Q: The target is a YceI family protein from Streptomyces.

Target sequence: MSGLYTIDRTRSTVGFSVHHAMASHAQGEFTEFEGLIKIGGNRSRSEAYLSVQTYSAETGSPSLNAQVSGAEFLDATTFPLMSFRSNGYLDTRAERLRLSGFFRIKDIELPVPVDLAFVEASHDKRGQERVNFEGTVDLLSSDWGLDWATSPLSYKMRLRLGISAVRLDPARAA

Starting nanobody sequence: QVQLVESGGGLVQAGGSLRLSCAASGSLSSFTVMGWYRQAPGKQRELVAAINRLGNAIYADSVKGRFTLSRDNAKNTVYLQMNSLKPEDTAVYYCNVTDHDTYWGQGTQVTVSS

Structure prediction before any mutation:
Amino acid sequence: MSGLYTIDRTRSTVGFSVHHAMASHAQGEFTEFEGLIKIGGNRSRSEAYLSVQTYSAETGSPSLNAQVSGAEFLDATTFPLMSFRSNGYLDTRAERLRLSGFFRIKDIELPVPVDLAFVEASHDKRGQERVNFEGTVDLLSSDWGLDWATSPLSYKMRLRLGISAVRLDPARAA
Amino acid sequence: QVQLVESGGGLVQAGGSLRLSCAASGSLSSFTVMGWYRQAPGKQRELVAAINRLGNAIYADSVKGRFTLSRDNAKNTVYLQMNSLKPEDTAVYYCNVTDHDTYWGQGTQVTVSS
């Protein structure tokens, strides 16, 4: 399982929901993203990077898509990417990959831990090793200046990560 | 279809430096990962370093701190700066591009003498 992996966008999801109290104001997925994951033999050497195109929010409603990606929230025209970069490791449990790191949304970058559960390992049709992780990340929208249409309310943004990653270390070349 | 042109290998003394380059031609997506692998005699090909389009680079533990991978997106070119070279770094170095399929360069020999 240790090795270098790239996120397979076609088999992964980066879901999101935006909530205030018990009410959901938006939920959907970002459809354009990429990432690199290094799983160390020593887990303390694990690293992860995720980059998401903010214009790619998809809620099933064009008007809601425009609100999420618009100037009132993610402002995709000005800030086309949101991203995560790890800078450390929090926990060495066998079923978990816990990373300390930074989330950048708009022009603000803040520390956020990311905790992923290992789901399974397999091989694809080409014989390349695949690993699957899942987890959630909770963000307080006001910390990144995400103001939903001038609302004075603090919203929570939850990211739901279903990550399928393919090993970049290819089979021995002839 | 992607074609790769590698350069920069050679013979160097231990403690010395080399810089490898690899230019990719053809149509590449915004999610292309480029990097370098190496294969020493009798060993499996191993990852040395990989870099995404945003410039985030990941390194094998054996080279971290000594090697630096950088990328020029305008030229679709990656550069591997190899410093403090050791005899254990002796190998054929292969450029790799992963976009939708995996593409390999022809390989360039790096030999580090003690």

All structures and outcomes here come from comparing computed predictions, not from measurements.

The first trial changes the binder's leucine 54 to phenylalanine in CDR2 and threonine 98 to aspartate in CDR3. What happens?

A: The variant underperforms the starting design in silico. Leu54 originally rests against target Ser51 and Leu81, and Thr98 against target Leu168. The variant cannot be placed reliably, and neither mutation can be singled out.

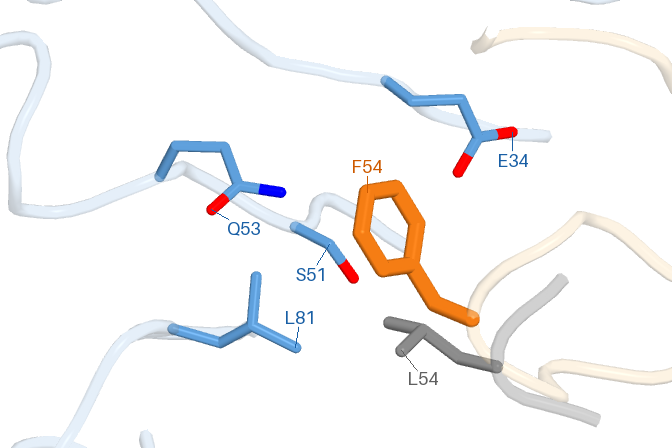
Leucine 54 to phenylalanine, with the old side chain gray, the new one orange, and target Glu34, Ser51, Gln53 and Leu81 blue. In every panel, a dashed line is a polar contact in that particular model; only those that persist from model to model count as bonds in the text.

Q: What about leucine 54 to serine?

A: It outperforms the start by a wide margin in silico and becomes the parent, the design that further mutations build on. Ser54 gives up leucine's contacts and hydrogen bonds to target Glu34 through both backbone and side chain. A small hydroxyl plausibly suits this acidic neighbor. Elsewhere, binder Asn56 gains a hydrogen bond to target Ser51, and binder Asp61 a salt bridge to target Arg45.

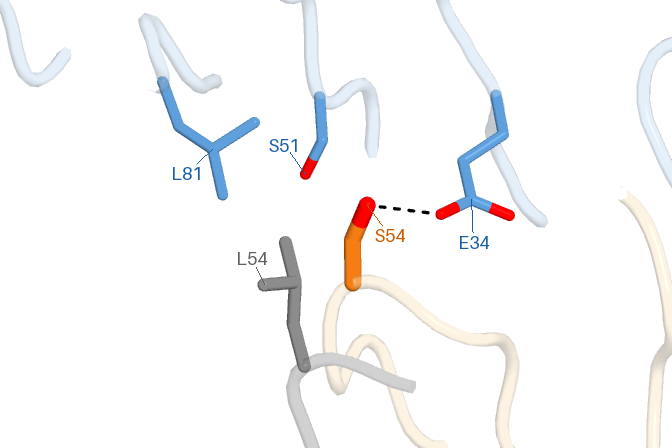
Leucine 54 to serine, beside target Glu34, Ser51 and Leu81.

Q: And isoleucine 58 to aspartate, in CDR2?

A: In silico, it greatly underperforms the parent. Ile58 nestles among target Leu4, Leu36, Ile37, Lys38 and Tyr49. Aspartate yields no dependable pose, probably because burying a charge in this largely nonpolar patch is costly.

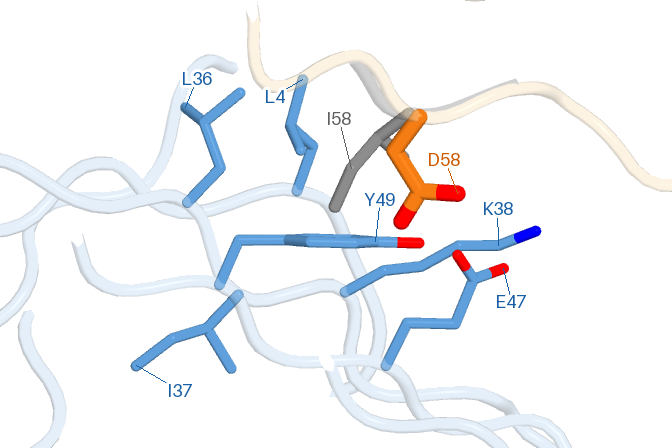
Isoleucine 58 to aspartate, overlaid on the parent's pose near target Leu4, Leu36 and Tyr49.

Q: How does serine 54 to glycine fare?

A: It underperforms heavily in silico, so Ser54 stays. Glycine keeps the backbone hydrogen bond to target Glu34 but loses the side-chain bond and packing, suggesting that the side chain itself matters.

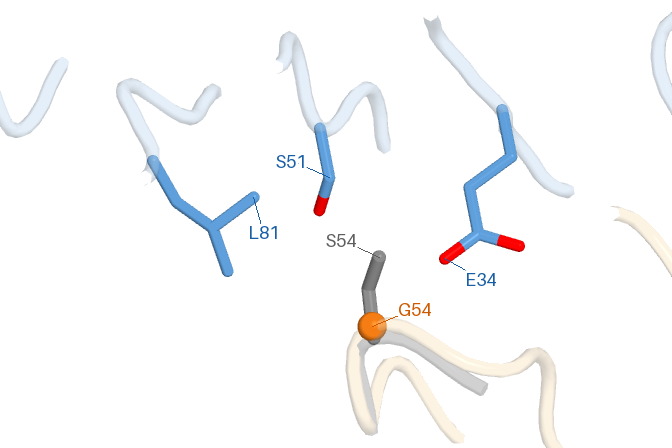
Serine 54 to glycine, with target Glu34, Ser51 and Leu81.

Q: What comes of alanine 57 to isoleucine in CDR2, with histidine 100 to glutamate in CDR3?

A: The pair outperforms the parent in silico, and both are kept. Ala57 grazes target Tyr49, while Ile57 grazes Leu36 too. Glu100 turns histidine's faint contact with target Arg126 into a backbone hydrogen bond, and binder Asn56 gains packing against target Leu36. Either mutation could be responsible.

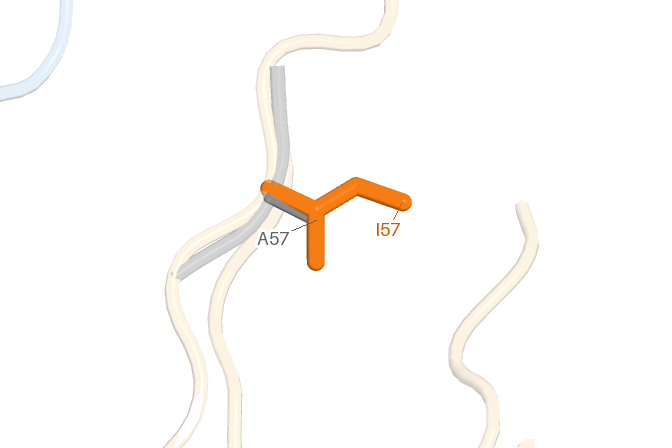
Alanine 57 to isoleucine, with no target residue near enough to draw.

Q: What does serine 54 to tyrosine do?

A: This mutation underperforms in silico. The ring reaches target Phe33, Glu34, Ser51 and Gln53 and hydrogen bonds to Gln53, but serine's bonds to Glu34 vanish, as does binder Asn52's packing there. Broader contact apparently cannot replace them.

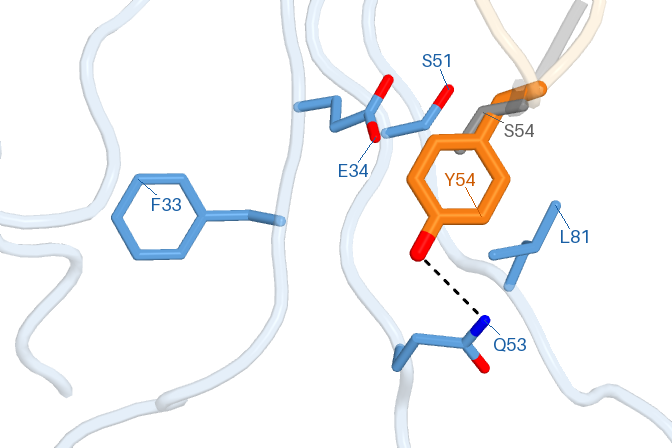
Serine 54 to tyrosine, among target Phe33, Glu34, Ser51 and Gln53.

Q: Suppose CDR2 takes alanine 50 to phenylalanine, asparagine 56 to leucine and isoleucine 57 to phenylalanine?

A: That combination underperforms sharply in silico, and its placement is uncertain. In the parent, Ala50 and Ile57 only brush the target, while Asn56 lies against target Leu36 and Tyr49 and bonds to Ser51. Leucine's side chain cannot hydrogen bond, and the rings may crowd the interface, but these effects cannot be separated.

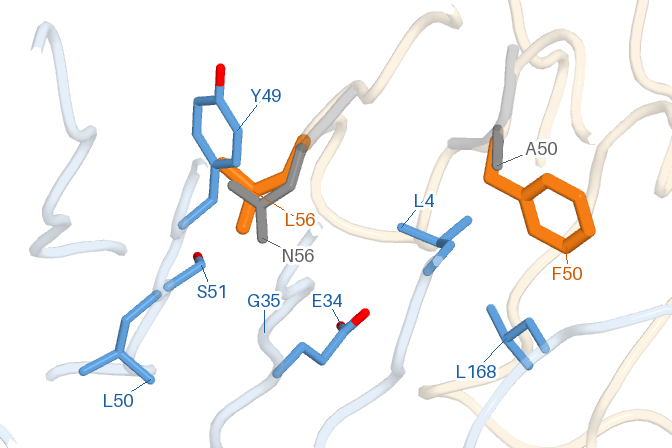
Asparagine 56 to leucine and alanine 50 to phenylalanine, near target Leu4, Tyr49 and Ser51.

Q: How about threonine 32 to isoleucine in CDR1, plus threonine 98 to tyrosine and glutamate 100 to phenylalanine?

A: Together they outperform the parent in silico, and all three carry forward. Thr98 meets only target Leu168, whereas Tyr98 also covers Thr6 and Val166, a surface that plausibly suits a broad ring. Position 100's backbone hydrogen bond moves from target Arg126 to Gln128. Ile32 skims target Thr6 and Glu34, where threonine has no lasting contact. No mutation earns the credit alone.

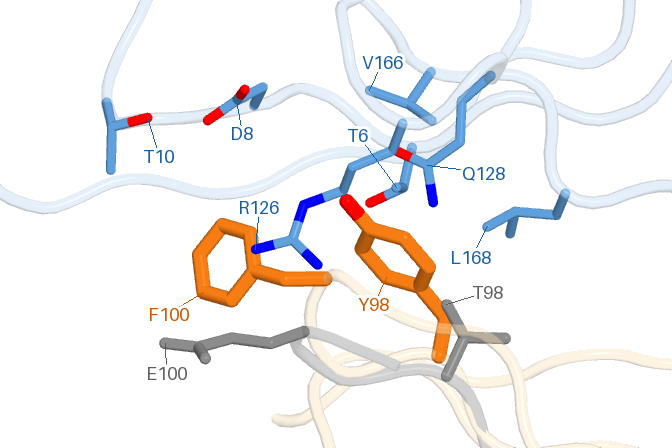
Threonine 98 to tyrosine and glutamate 100 to phenylalanine, with target Thr6, Arg126, Gln128, Val166 and Leu168.

Q: And asparagine 52 to tyrosine, in CDR2?

A: It underperforms by a large margin in silico. Asn52 fits against target Glu34 and Leu36. Tyrosine gives no trustworthy pose, perhaps because its ring lacks room.

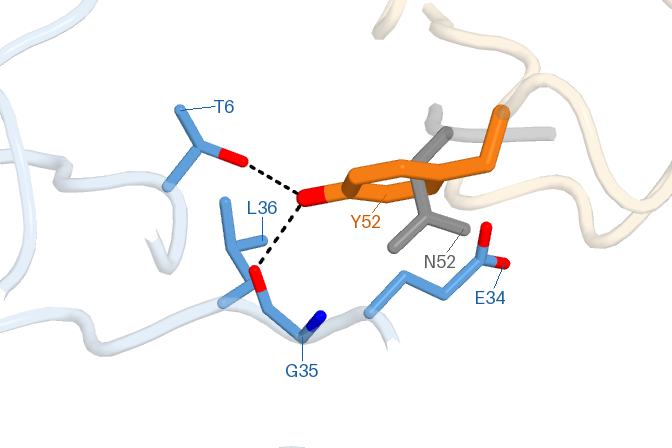
Asparagine 52 to tyrosine, beside target Glu34, Gly35 and Leu36.

Q: What follows from valine 33 to histidine, in CDR1?

A: The variant strongly underperforms in silico. Val33 touches target Thr6, Leu36 and Leu168; histidine keeps Leu168 but trades the others for Leu4. Binder Asn56 and Ile58 also lose some packing. A compact, nonpolar side chain seems better suited to these leucines.

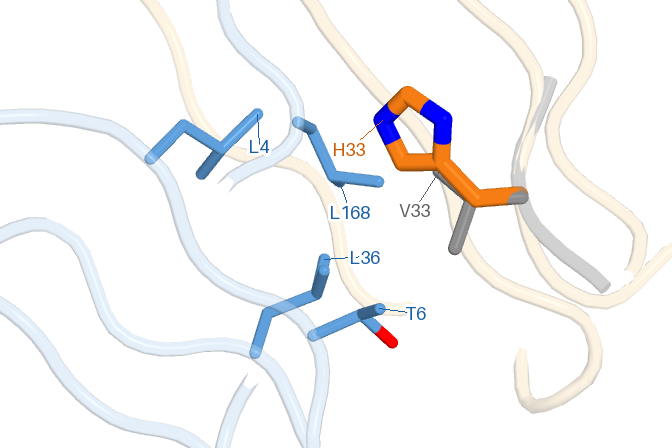
Valine 33 to histidine, among target Leu4, Thr6, Leu36 and Leu168.

Q: What about isoleucine 57 to valine?

A: It roughly matches the parent in silico, and Ile57 stays. Both side chains only graze target Leu36 and Tyr49. Binder Asn56 loses its packing against target Leu36 at no evident cost.

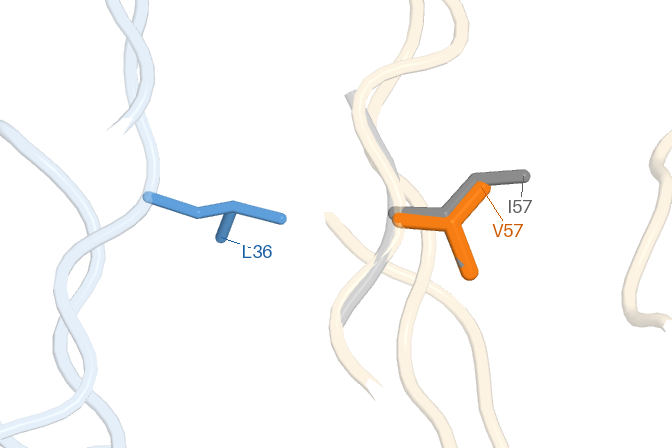
Isoleucine 57 to valine, near target Leu36.

Q: How do valine 33 to phenylalanine, asparagine 56 to glutamate and phenylalanine 100 to arginine fare together?

A: They underperform severely in silico, leaving no reliable pose. Phenylalanine might overfill valine's space by target Leu36, and glutamate might disturb asparagine's bond to target Ser51. Whether position 100 still bonds to target Gln128 is unknown, and the cause remains unresolved.

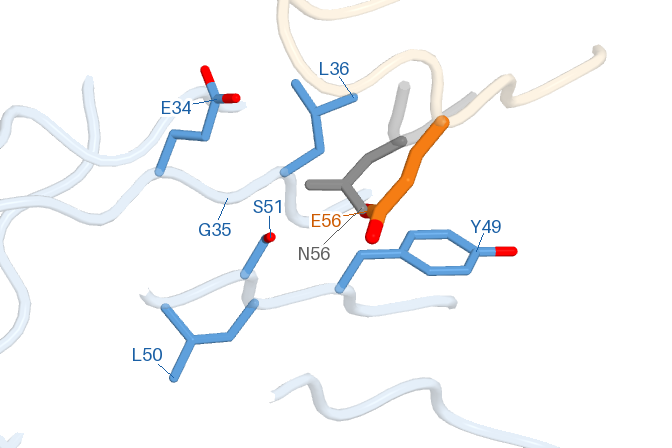
Asparagine 56 to glutamate, with target Glu34, Leu36, Tyr49 and Ser51.

Q: And phenylalanine 100 to tyrosine?

A: The two are about level in silico, so Phe100 remains. Tyrosine keeps the backbone hydrogen bond to target Gln128 and adds one to Arg126, while binder Asn56 loses contact with target Leu36. The extra hydroxyl appears to matter little.

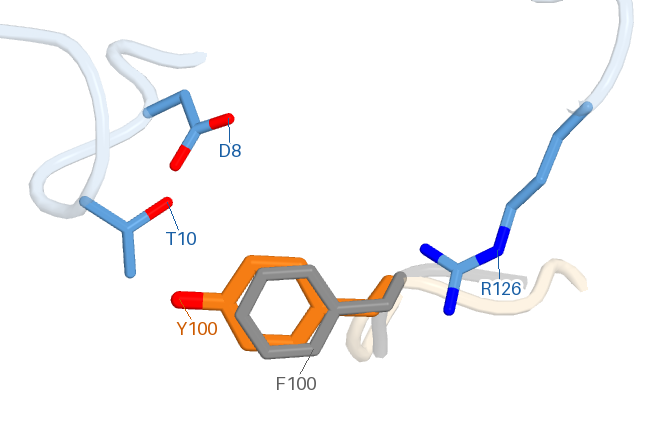
Phenylalanine 100 to tyrosine, near target Asp8, Thr10 and Arg126.

Q: What happens with isoleucine 51 to tyrosine, asparagine 52 to isoleucine and tyrosine 59 to phenylalanine, all in CDR2?

A: This set underperforms in silico. Position 51 loses its light touch on target Leu36, Ile52 adds target Gly35 to asparagine's contacts, and Phe59 preserves the backbone bond to target Lys38. Binder Arg53 swaps its backbone bond to target Glu34 for a salt bridge. These mixed changes do not clearly explain the result.

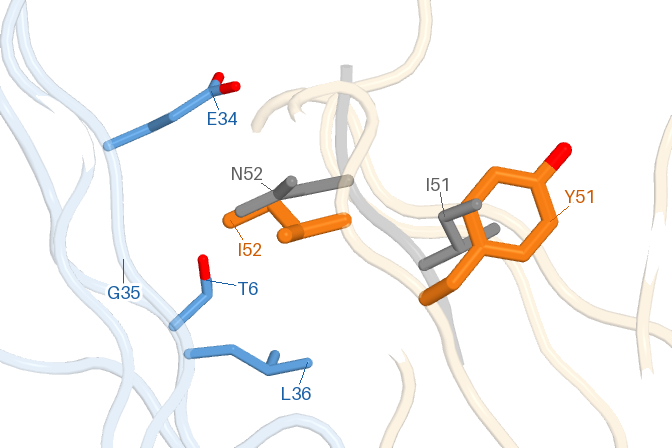
Asparagine 52 to isoleucine and isoleucine 51 to tyrosine, beside target Glu34, Gly35 and Leu36.

Q: What of serine 54 to glycine, isoleucine 58 to leucine and tyrosine 98 to leucine?

A: In silico, the trio greatly underperforms and cannot be positioned with confidence. It alters the parent's contacts with target Glu34, the Leu36 patch and the Val166 surface at once. Gly54 is already costly alone in an earlier parent, so the leucines' share is unclear.

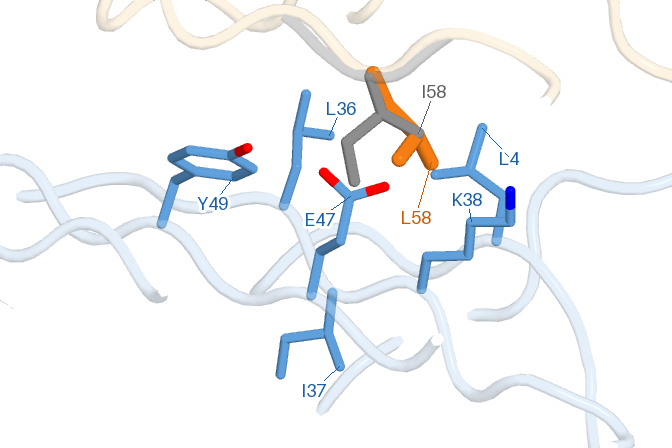
Isoleucine 58 to leucine, overlaid on the parent's pose near target Leu4, Leu36 and Tyr49.

Q: How about serine 54 to arginine with asparagine 56 to tryptophan?

A: The pair performs on a par with the parent in silico and is not adopted. Arg54 replaces serine's hydrogen bonds to target Glu34 with a salt bridge. Trp56 still bonds to target Ser51 and lies against Tyr49, exchanging Leu36 for Arg85. Keeping the same polar partners may explain why such large residues are tolerated.

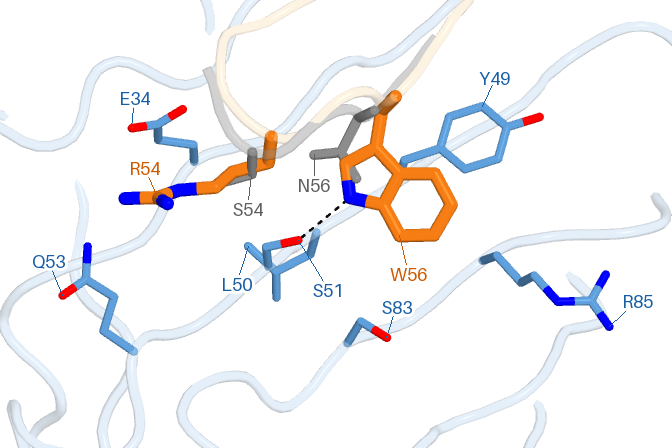
Asparagine 56 to tryptophan and serine 54 to arginine, with target Glu34, Tyr49, Ser51 and Arg85.

Q: And isoleucine 51 to proline, serine 54 to aspartate and isoleucine 58 to arginine?

A: They underperform heavily in silico, with no credible pose. Ile51 hardly meets the target, but proline could distort the binder's backbone. Aspartate could repel serine's partner, target Glu34, and arginine brings charge to the patch around target Leu36. Any of these might contribute.

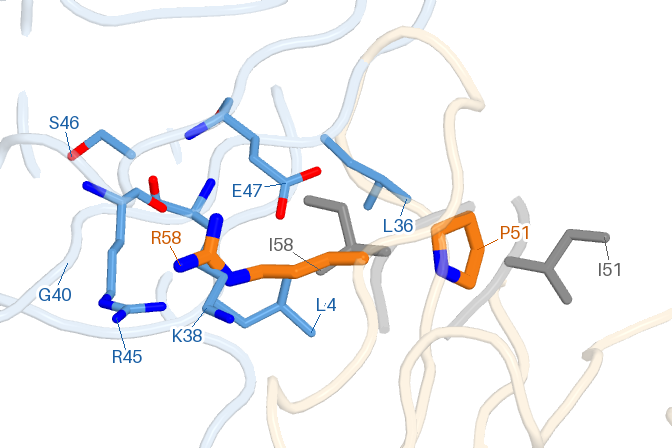
Isoleucine 58 to arginine and isoleucine 51 to proline, overlaid on the parent's pose near target Leu4, Leu36 and Lys38.

Q: What results from isoleucine 32 to glycine, alanine 50 to arginine and isoleucine 51 to histidine?

A: This variant also underperforms sharply in silico, and its pose is unresolved. All three original residues touch the target only lightly, so lost contacts explain little. Arginine may not fit alanine's space beside target Leu4 and Leu36, or the binder's own shape may suffer.

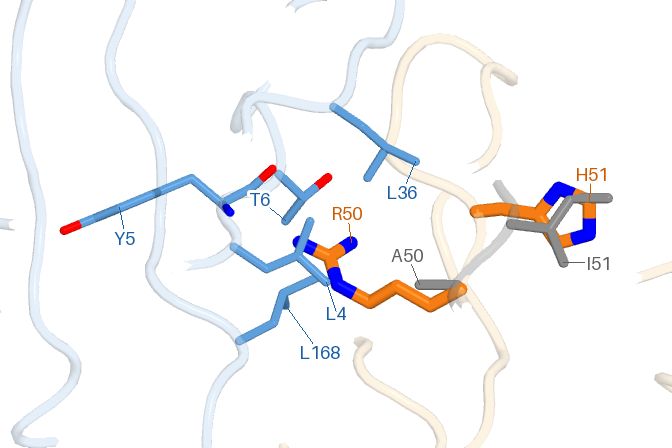
Alanine 50 to arginine and isoleucine 51 to histidine, overlaid on the parent's pose near target Leu4, Leu36 and Leu168.

Q: Which design is best overall?

A: The one carrying Ile32, Ser54, Ile57, Tyr98 and Phe100. It far outperforms the start in silico, and its interface is predicted with confidence.

Final sequence: QVQLVESGGGLVQAGGSLRLSCAASGSLSSFIVMGWYRQAPGKQRELVAAINRSGNIIYADSVKGRFTLSRDNAKNTVYLQMNSLKPEDTAVYYCNVYDFDTYWGQGTQVTVSS

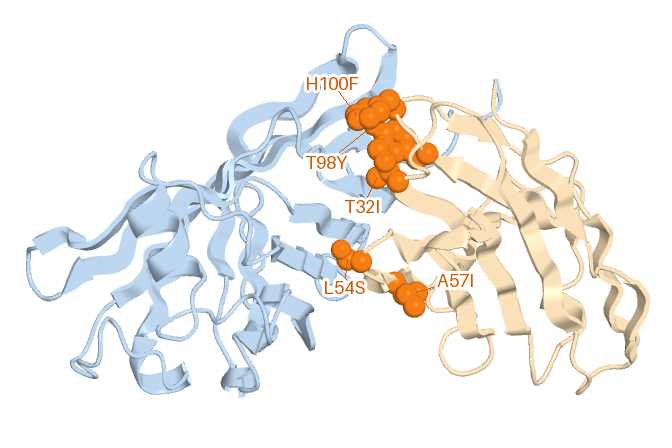
The final complex, with the target pale blue, the binder pale orange and side chains that differ from the start as orange spheres.

Q: What does this target want from a binder?

A: The predictions favor nonpolar cover for target Leu4, Leu36 and Leu168, supplied by binder Val33, Leu47 and Ile58. Binder Tyr98 extends that cover to target Val166, though its benefit is never isolated.

They also favor a side chain at binder position 54 that bonds to target Glu34, with serine the best supported, a compact residue at 52, and a hydrogen-bonding partner for target Ser51 at 56. In the binder's framework, Asp61 pairs with target Lys38 and Arg45, Lys64 with target Glu47, and Tyr37 with target Asp169, although no trial tests these. Binder positions 57 and 100 accept conservative swaps.

The predictions argue against charge at 58, histidine at 33, tyrosine at 52, and glycine or tyrosine at 54. Bulky residues at 50 and replacements at 51 also look risky, though that evidence comes only from combined mutations.